Biochemist: The target is kinesin light chain from Sordariomyceta, with this sequence: MLTSIGNLASTFWKQGRWEEAEKLNIRVLEARKTKLGANHPDTLVSMGNLASTYRIQGRWKEAEKLEVQALEMSKMKLGTDHPDTLASMNDLAGIYWDSTRFEEAKTLMRHCVQLRGVRLGDKHLDYLSAAKTLARWES

The starting nanobody, numbered sequentially along its chain, is: EVQLVESGGGVVQPGGSLRLSCVASRITFNSFAMAWYRQTPGNQRDWLATIYLTGFTLYADSVKGRFTVSRDNAKNTVYLQMNSLRPEDTALYYCRDSTNDYWGQGTLVTVSS

Structural biologist: Every structure and outcome here is a computed prediction, and none comes from a binding measurement.

Biochemist: What does T54L, in the binder's CDR2, do?

Structural biologist: It is expected to reduce affinity. T54 hydrogen-bonds to the target's E72 through both backbone and side chain, and touches target K75 and M76. Leucine keeps the backbone bond and contact with E72, but lacks the hydroxyl and loses K75 and M76. The pose shifts, moving binder F32 from target Q69, E72 and M73 toward E64 and K65. Binder G55 gains a backbone bond to E72, apparently too little compensation.

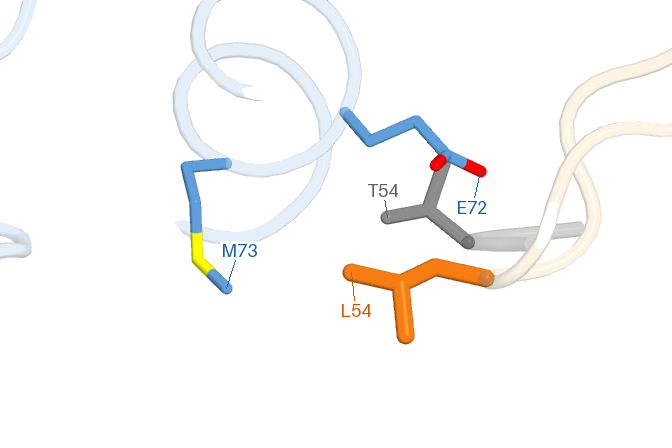
T54L near target E72 and M73, with the old binder overlaid on the new pose, the old side chain gray, the new orange and target residues blue. These views use one predicted model apiece and draw its polar contacts as dashes; a bond that most other predictions lack is treated as absent in the text.

Biochemist: And L58W, further along CDR2?

Structural biologist: It ranks far lower. Leucine lies against T107, L108 and H111 on a target helix. With tryptophan, the model cannot place the binder reliably, perhaps because the indole is too bulky there.

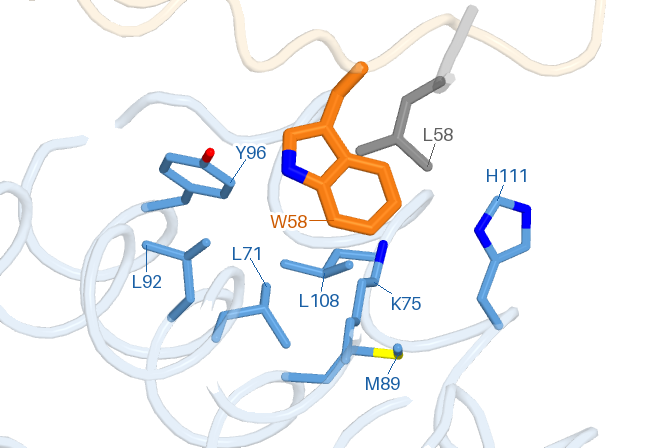
L58W with target residues including Y96, L108 and H111.

Biochemist: What about Y52G, also in CDR2?

Structural biologist: That candidate is much less likely to bind, by the model. The tyrosine rests against target V68 and E72 and hydrogen-bonds to target Y96. Glycine has no side chain to do either job, which may be why no dependable pose emerges.

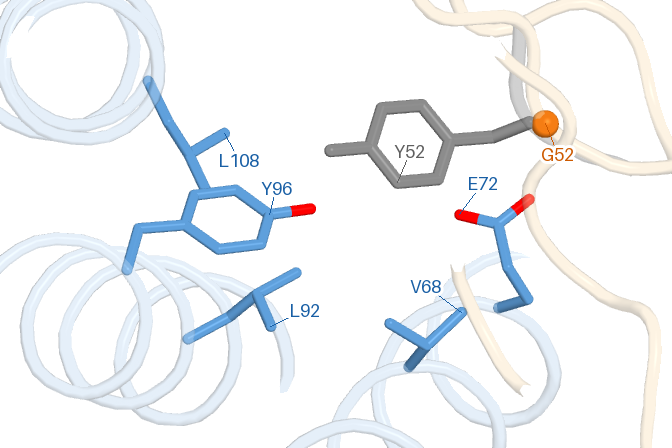
Y52G overlaid on the earlier pose, near target V68, E72 and Y96.

Biochemist: Suppose F32S in CDR1 comes together with Y52G, T54L and F56W.

Structural biologist: The combination is predicted to bind more weakly. S32 gives up the phenylalanine's contacts with target V68, Q69, E72 and M73, G52 only grazes the surface, and L54 again loses K75 and M76. However, where F56 touched target H111, W56 in the shifted pose reaches L71, E72, K75, L92 and L108 and makes a backbone bond to E72. That broad contact might explain why a pose survives without Y52, though the effects cannot be separated. The starting design remains the incumbent.

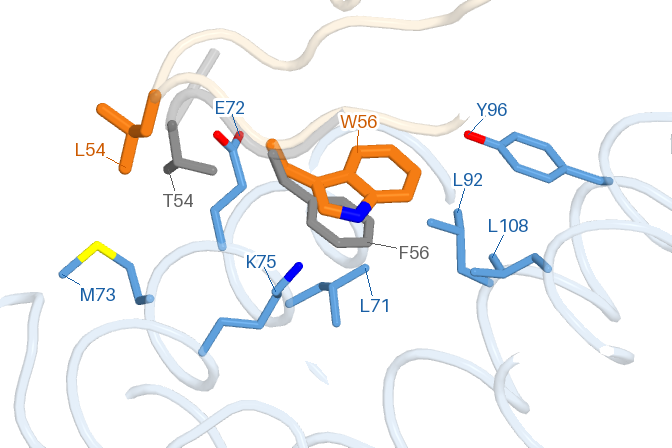
F56W and T54L near target L71, E72, K75 and L108, with the old binder overlaid on the new pose.

Biochemist: How do F32L, Y52A and T54L fare with S98N in CDR3?

Structural biologist: They are predicted to diminish binding sharply. Binder S98 only brushed target E64, but the other substitutions remove aromatic rings and hydroxyls from the patch around target V68 and E72. The resulting pose is too uncertain to read, and no single change can be blamed.

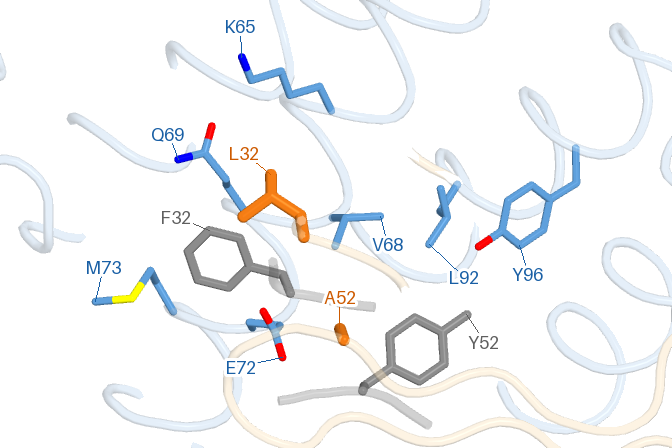
F32L and Y52A with target V68, E72, M73 and Y96.

Biochemist: And Y52F, T54N and L58I, plus N100L in CDR3?

Structural biologist: This candidate ranks far lower, again without a trustworthy pose. Phenylalanine lacks the hydroxyl for bonding to target Y96, asparagine changes the polar group offered to E72, and isoleucine moves a branch closer to the backbone beside T107 and L108. Binder N100 had little contact beyond skimming target K65. The changes look mild, but any or all could contribute.

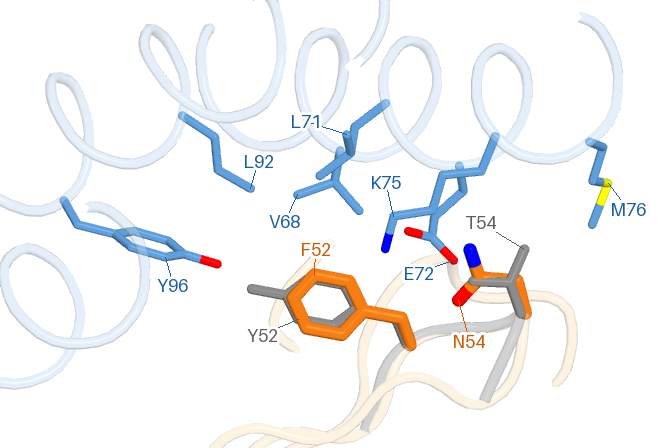
Y52F and T54N overlaid on the earlier pose, near target V68, E72 and Y96.

Biochemist: What happens with A33I in CDR1, alongside L53P, T54L and F56W?

Structural biologist: These are expected to enhance affinity, and they carry forward as the new incumbent. I33 reaches target E64 and V68, where alanine hardly touched V68. W56 leaves H111 to spread across target L71, L92, L108, E72 and K75, a suitable bed of leucines and long side chains for a large ring.

The pose shifts, and binder F32 loses V68, Q69 and E72. P53 gives up contact with M76 and, having no amide hydrogen, the backbone bond to E72, but the backbones of L54, G55 and W56 all bond to that glutamate. Since T54L alone was unfavorable, the gain presumably depends on its companions, although none is isolated here.

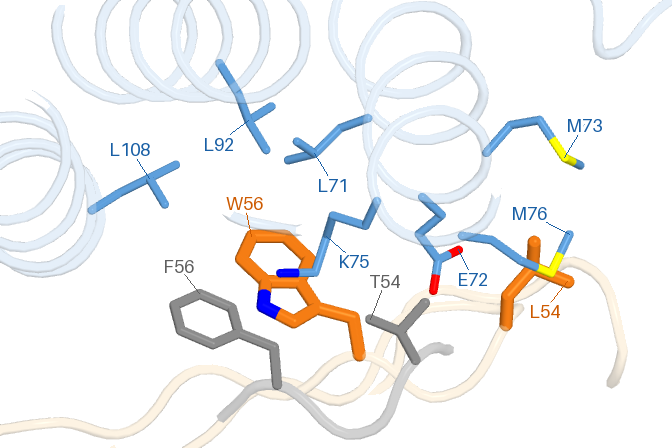
F56W and T54L near target L71, E72, K75, L92 and L108.

Biochemist: On that incumbent, what does L58F do?

Structural biologist: It is predicted to bind far more weakly. L58 now sits against target T107 and L108, and with phenylalanine the binder has no reliable placement. A rigid, flat ring may fit this spot poorly despite being hydrophobic.

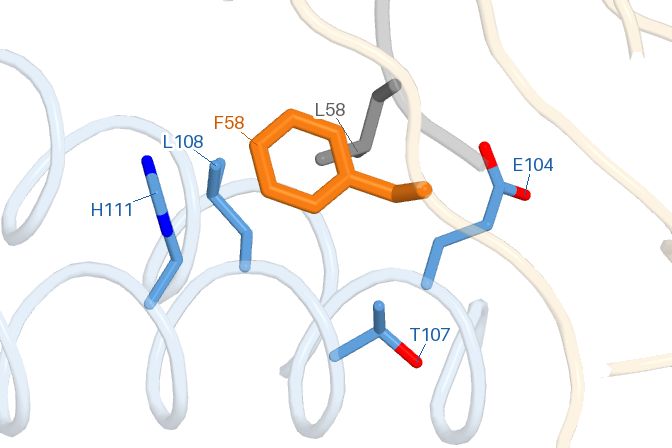
L58F with target E104, T107, L108 and H111.

Biochemist: And Y52I?

Structural biologist: By the model, binding becomes much less likely. Isoleucine is nonpolar, but it cannot reproduce the tyrosine's flat face against target V68 and E72 or its hydrogen bond to target Y96. No convincing pose appears, suggesting that Y52 still matters with W56 present.

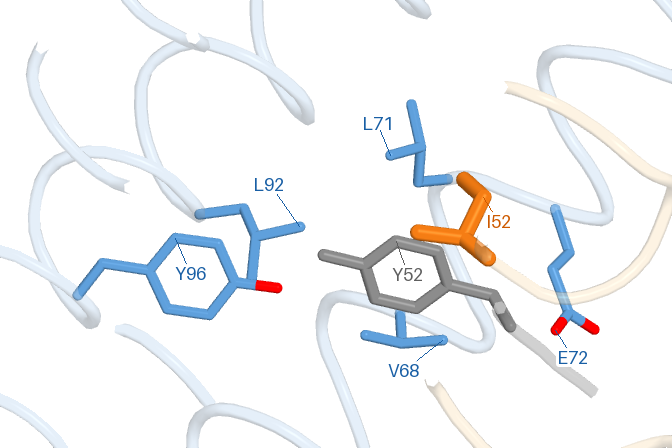
Y52I with target V68, L71, E72 and Y96.

Biochemist: What about L58Q?

Structural biologist: It is expected to reduce affinity greatly. Glutamine makes only glancing contact with target T107, L108 and H111, and the salt bridge from binder D101 to target K61 disappears. A polar amide is probably a poor replacement for leucine's close, nonpolar fit.

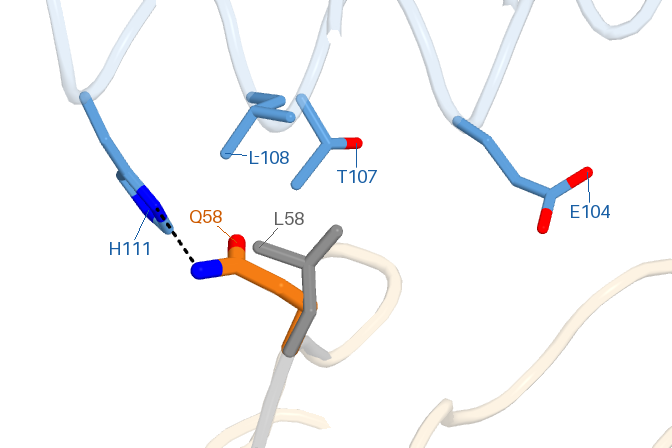
L58Q with target E104, T107, L108 and H111.

Biochemist: How does Y59T, the neighboring CDR2 position, compare?

Structural biologist: It ranks higher and joins the incumbent. Tyrosine and threonine alike scarcely reach target T107, so the contacts do not explain the gain.

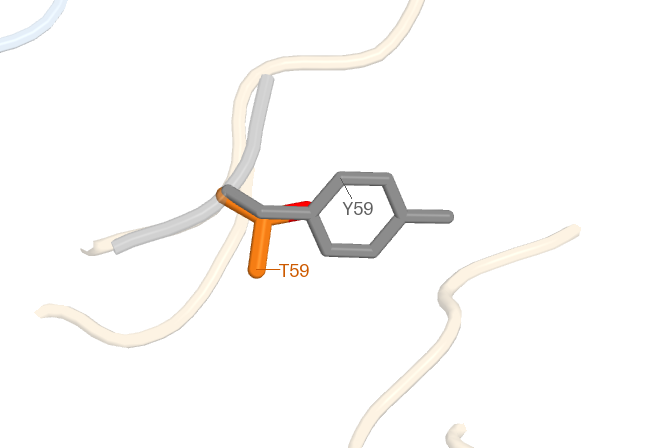
Y59T, with no target residue close enough to be drawn.

Biochemist: What is the prediction for L58K?

Structural biologist: It is predicted to diminish binding severely, leaving the pose unresolved. Lysine might seem a match for the nearby target E104, but it replaces a compact hydrophobic group against T107 and L108 with a flexible, charged one that is probably costly to bury.

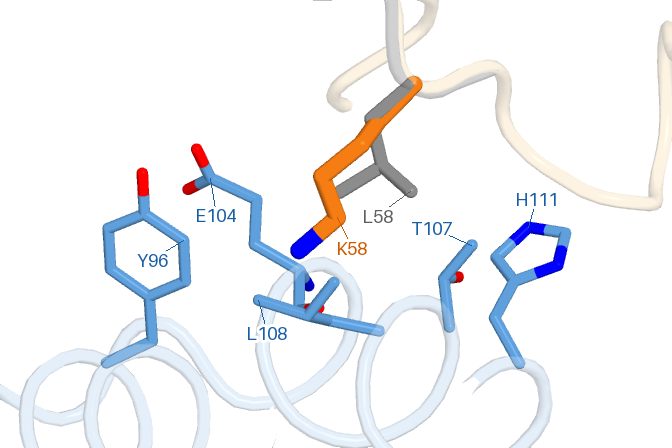
L58K overlaid on the earlier pose, near target E104, T107 and L108.

Biochemist: And T50N, at the start of CDR2?

Structural biologist: This candidate is predicted to bind more tightly and becomes the incumbent. Threonine only just reached target E104, whereas asparagine hydrogen-bonds to it, plausibly because its amide extends a donor farther toward the carboxylate. Binder K64, in the framework, also gains a hydrogen bond to target H111, while binder I33 loses contact with V68.

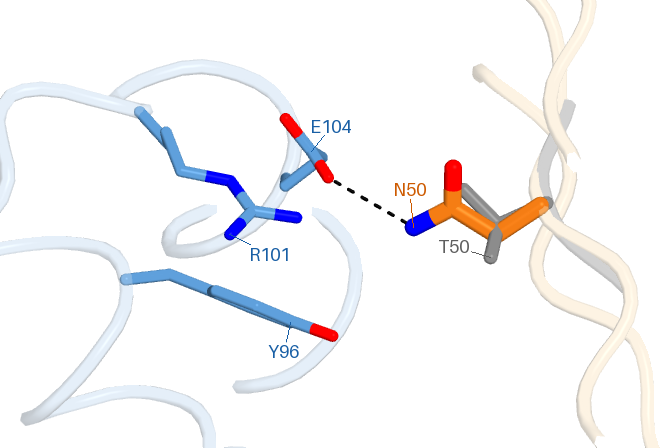
T50N with target Y96, R101 and E104.

Biochemist: What if W56F restores the original residue there?

Structural biologist: It ranks lower. Phenylalanine keeps target L71, E72, K75 and L108 and the backbone bond to E72, but touches M89 instead of L92. Binder L58 picks up target E104, and binder K64 loses its bond to H111. This isolates position 56, and suggests that the larger indole fills the patch better in this pose.

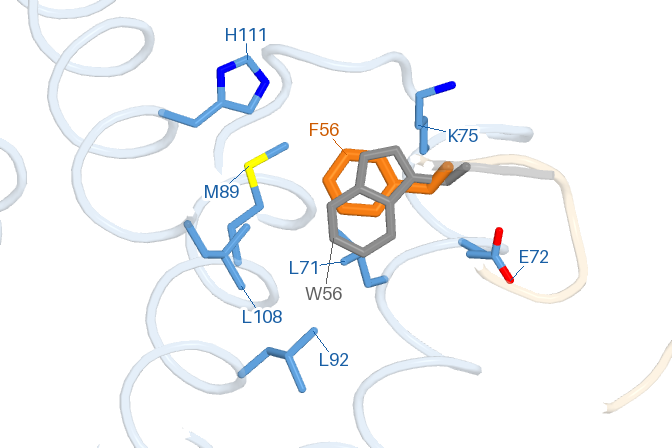
W56F with target L71, K75, M89, L92 and L108.

Biochemist: And L58F, now that T59 and N50 are present?

Structural biologist: It is expected to reduce affinity markedly. This time the ring has a defined position, adding target Y96 and E104 to T107 and L108, while the bond from binder K64 to H111 is lost. The contacts do not account well for so large a drop, but touching more residues need not mean fitting better.

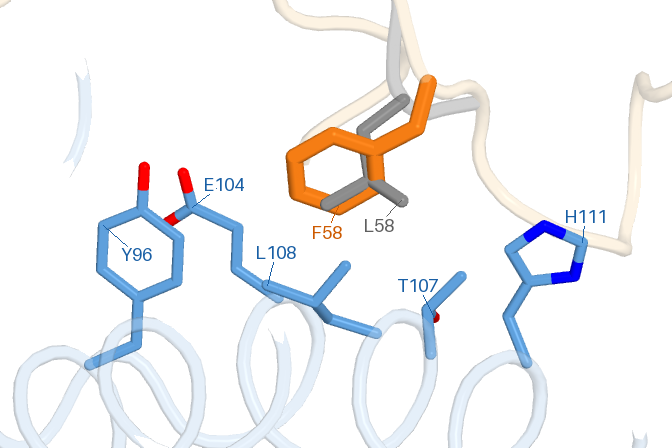
L58F with target Y96, E104, T107 and L108.

Biochemist: Which design comes out best overall?

Structural biologist: The incumbent carrying A33I, T50N, L53P, T54L, F56W and Y59T. It ranks far above the start, with a confidently predicted interface, and its sequence is: EVQLVESGGGVVQPGGSLRLSCVASRITFNSFIMAWYRQTPGNQRDWLANIYPLGWTLTADSVKGRFTVSRDNAKNTVYLQMNSLRPEDTALYYCRDSTNDYWGQGTLVTVSS

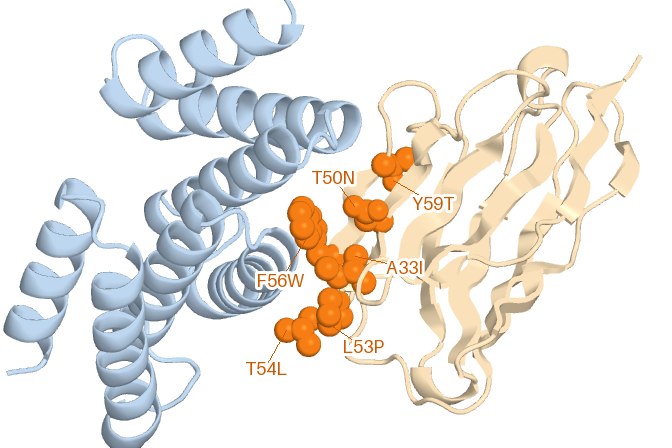
The whole final complex, with the target pale blue, the binder pale orange and side chains that differ from the start as orange spheres.

Biochemist: So what does this target want from a binder?

Structural biologist: The predictions favor a CDR2 that fits closely against the target's helices. That means tyrosine at 52 to cover target V68 and E72 and bond to Y96, tryptophan at 56 for the patch around target L71, L92 and L108, and leucine at 58 against T107 and L108. The backbone from 54 to 56 engages target E72, and asparagine at 50 supplies a hydrogen bond to E104. Threonine is favored at 59, for unclear reasons.

Around that core, binder I33 contacts target E64, and framework W47 covers target E103, E104 and T107. Binder D61 and D101 form salt bridges with target R110 and K61 respectively, and binder K64 bonds to H111. Those contacts are modelled but not tested individually.

The predictions argue against replacing Y52 with small or aliphatic residues, shrinking W56 to phenylalanine, or putting an aromatic, polar or charged side chain at 58. They support leucine at 54 only in combination, here with I33, P53 and W56.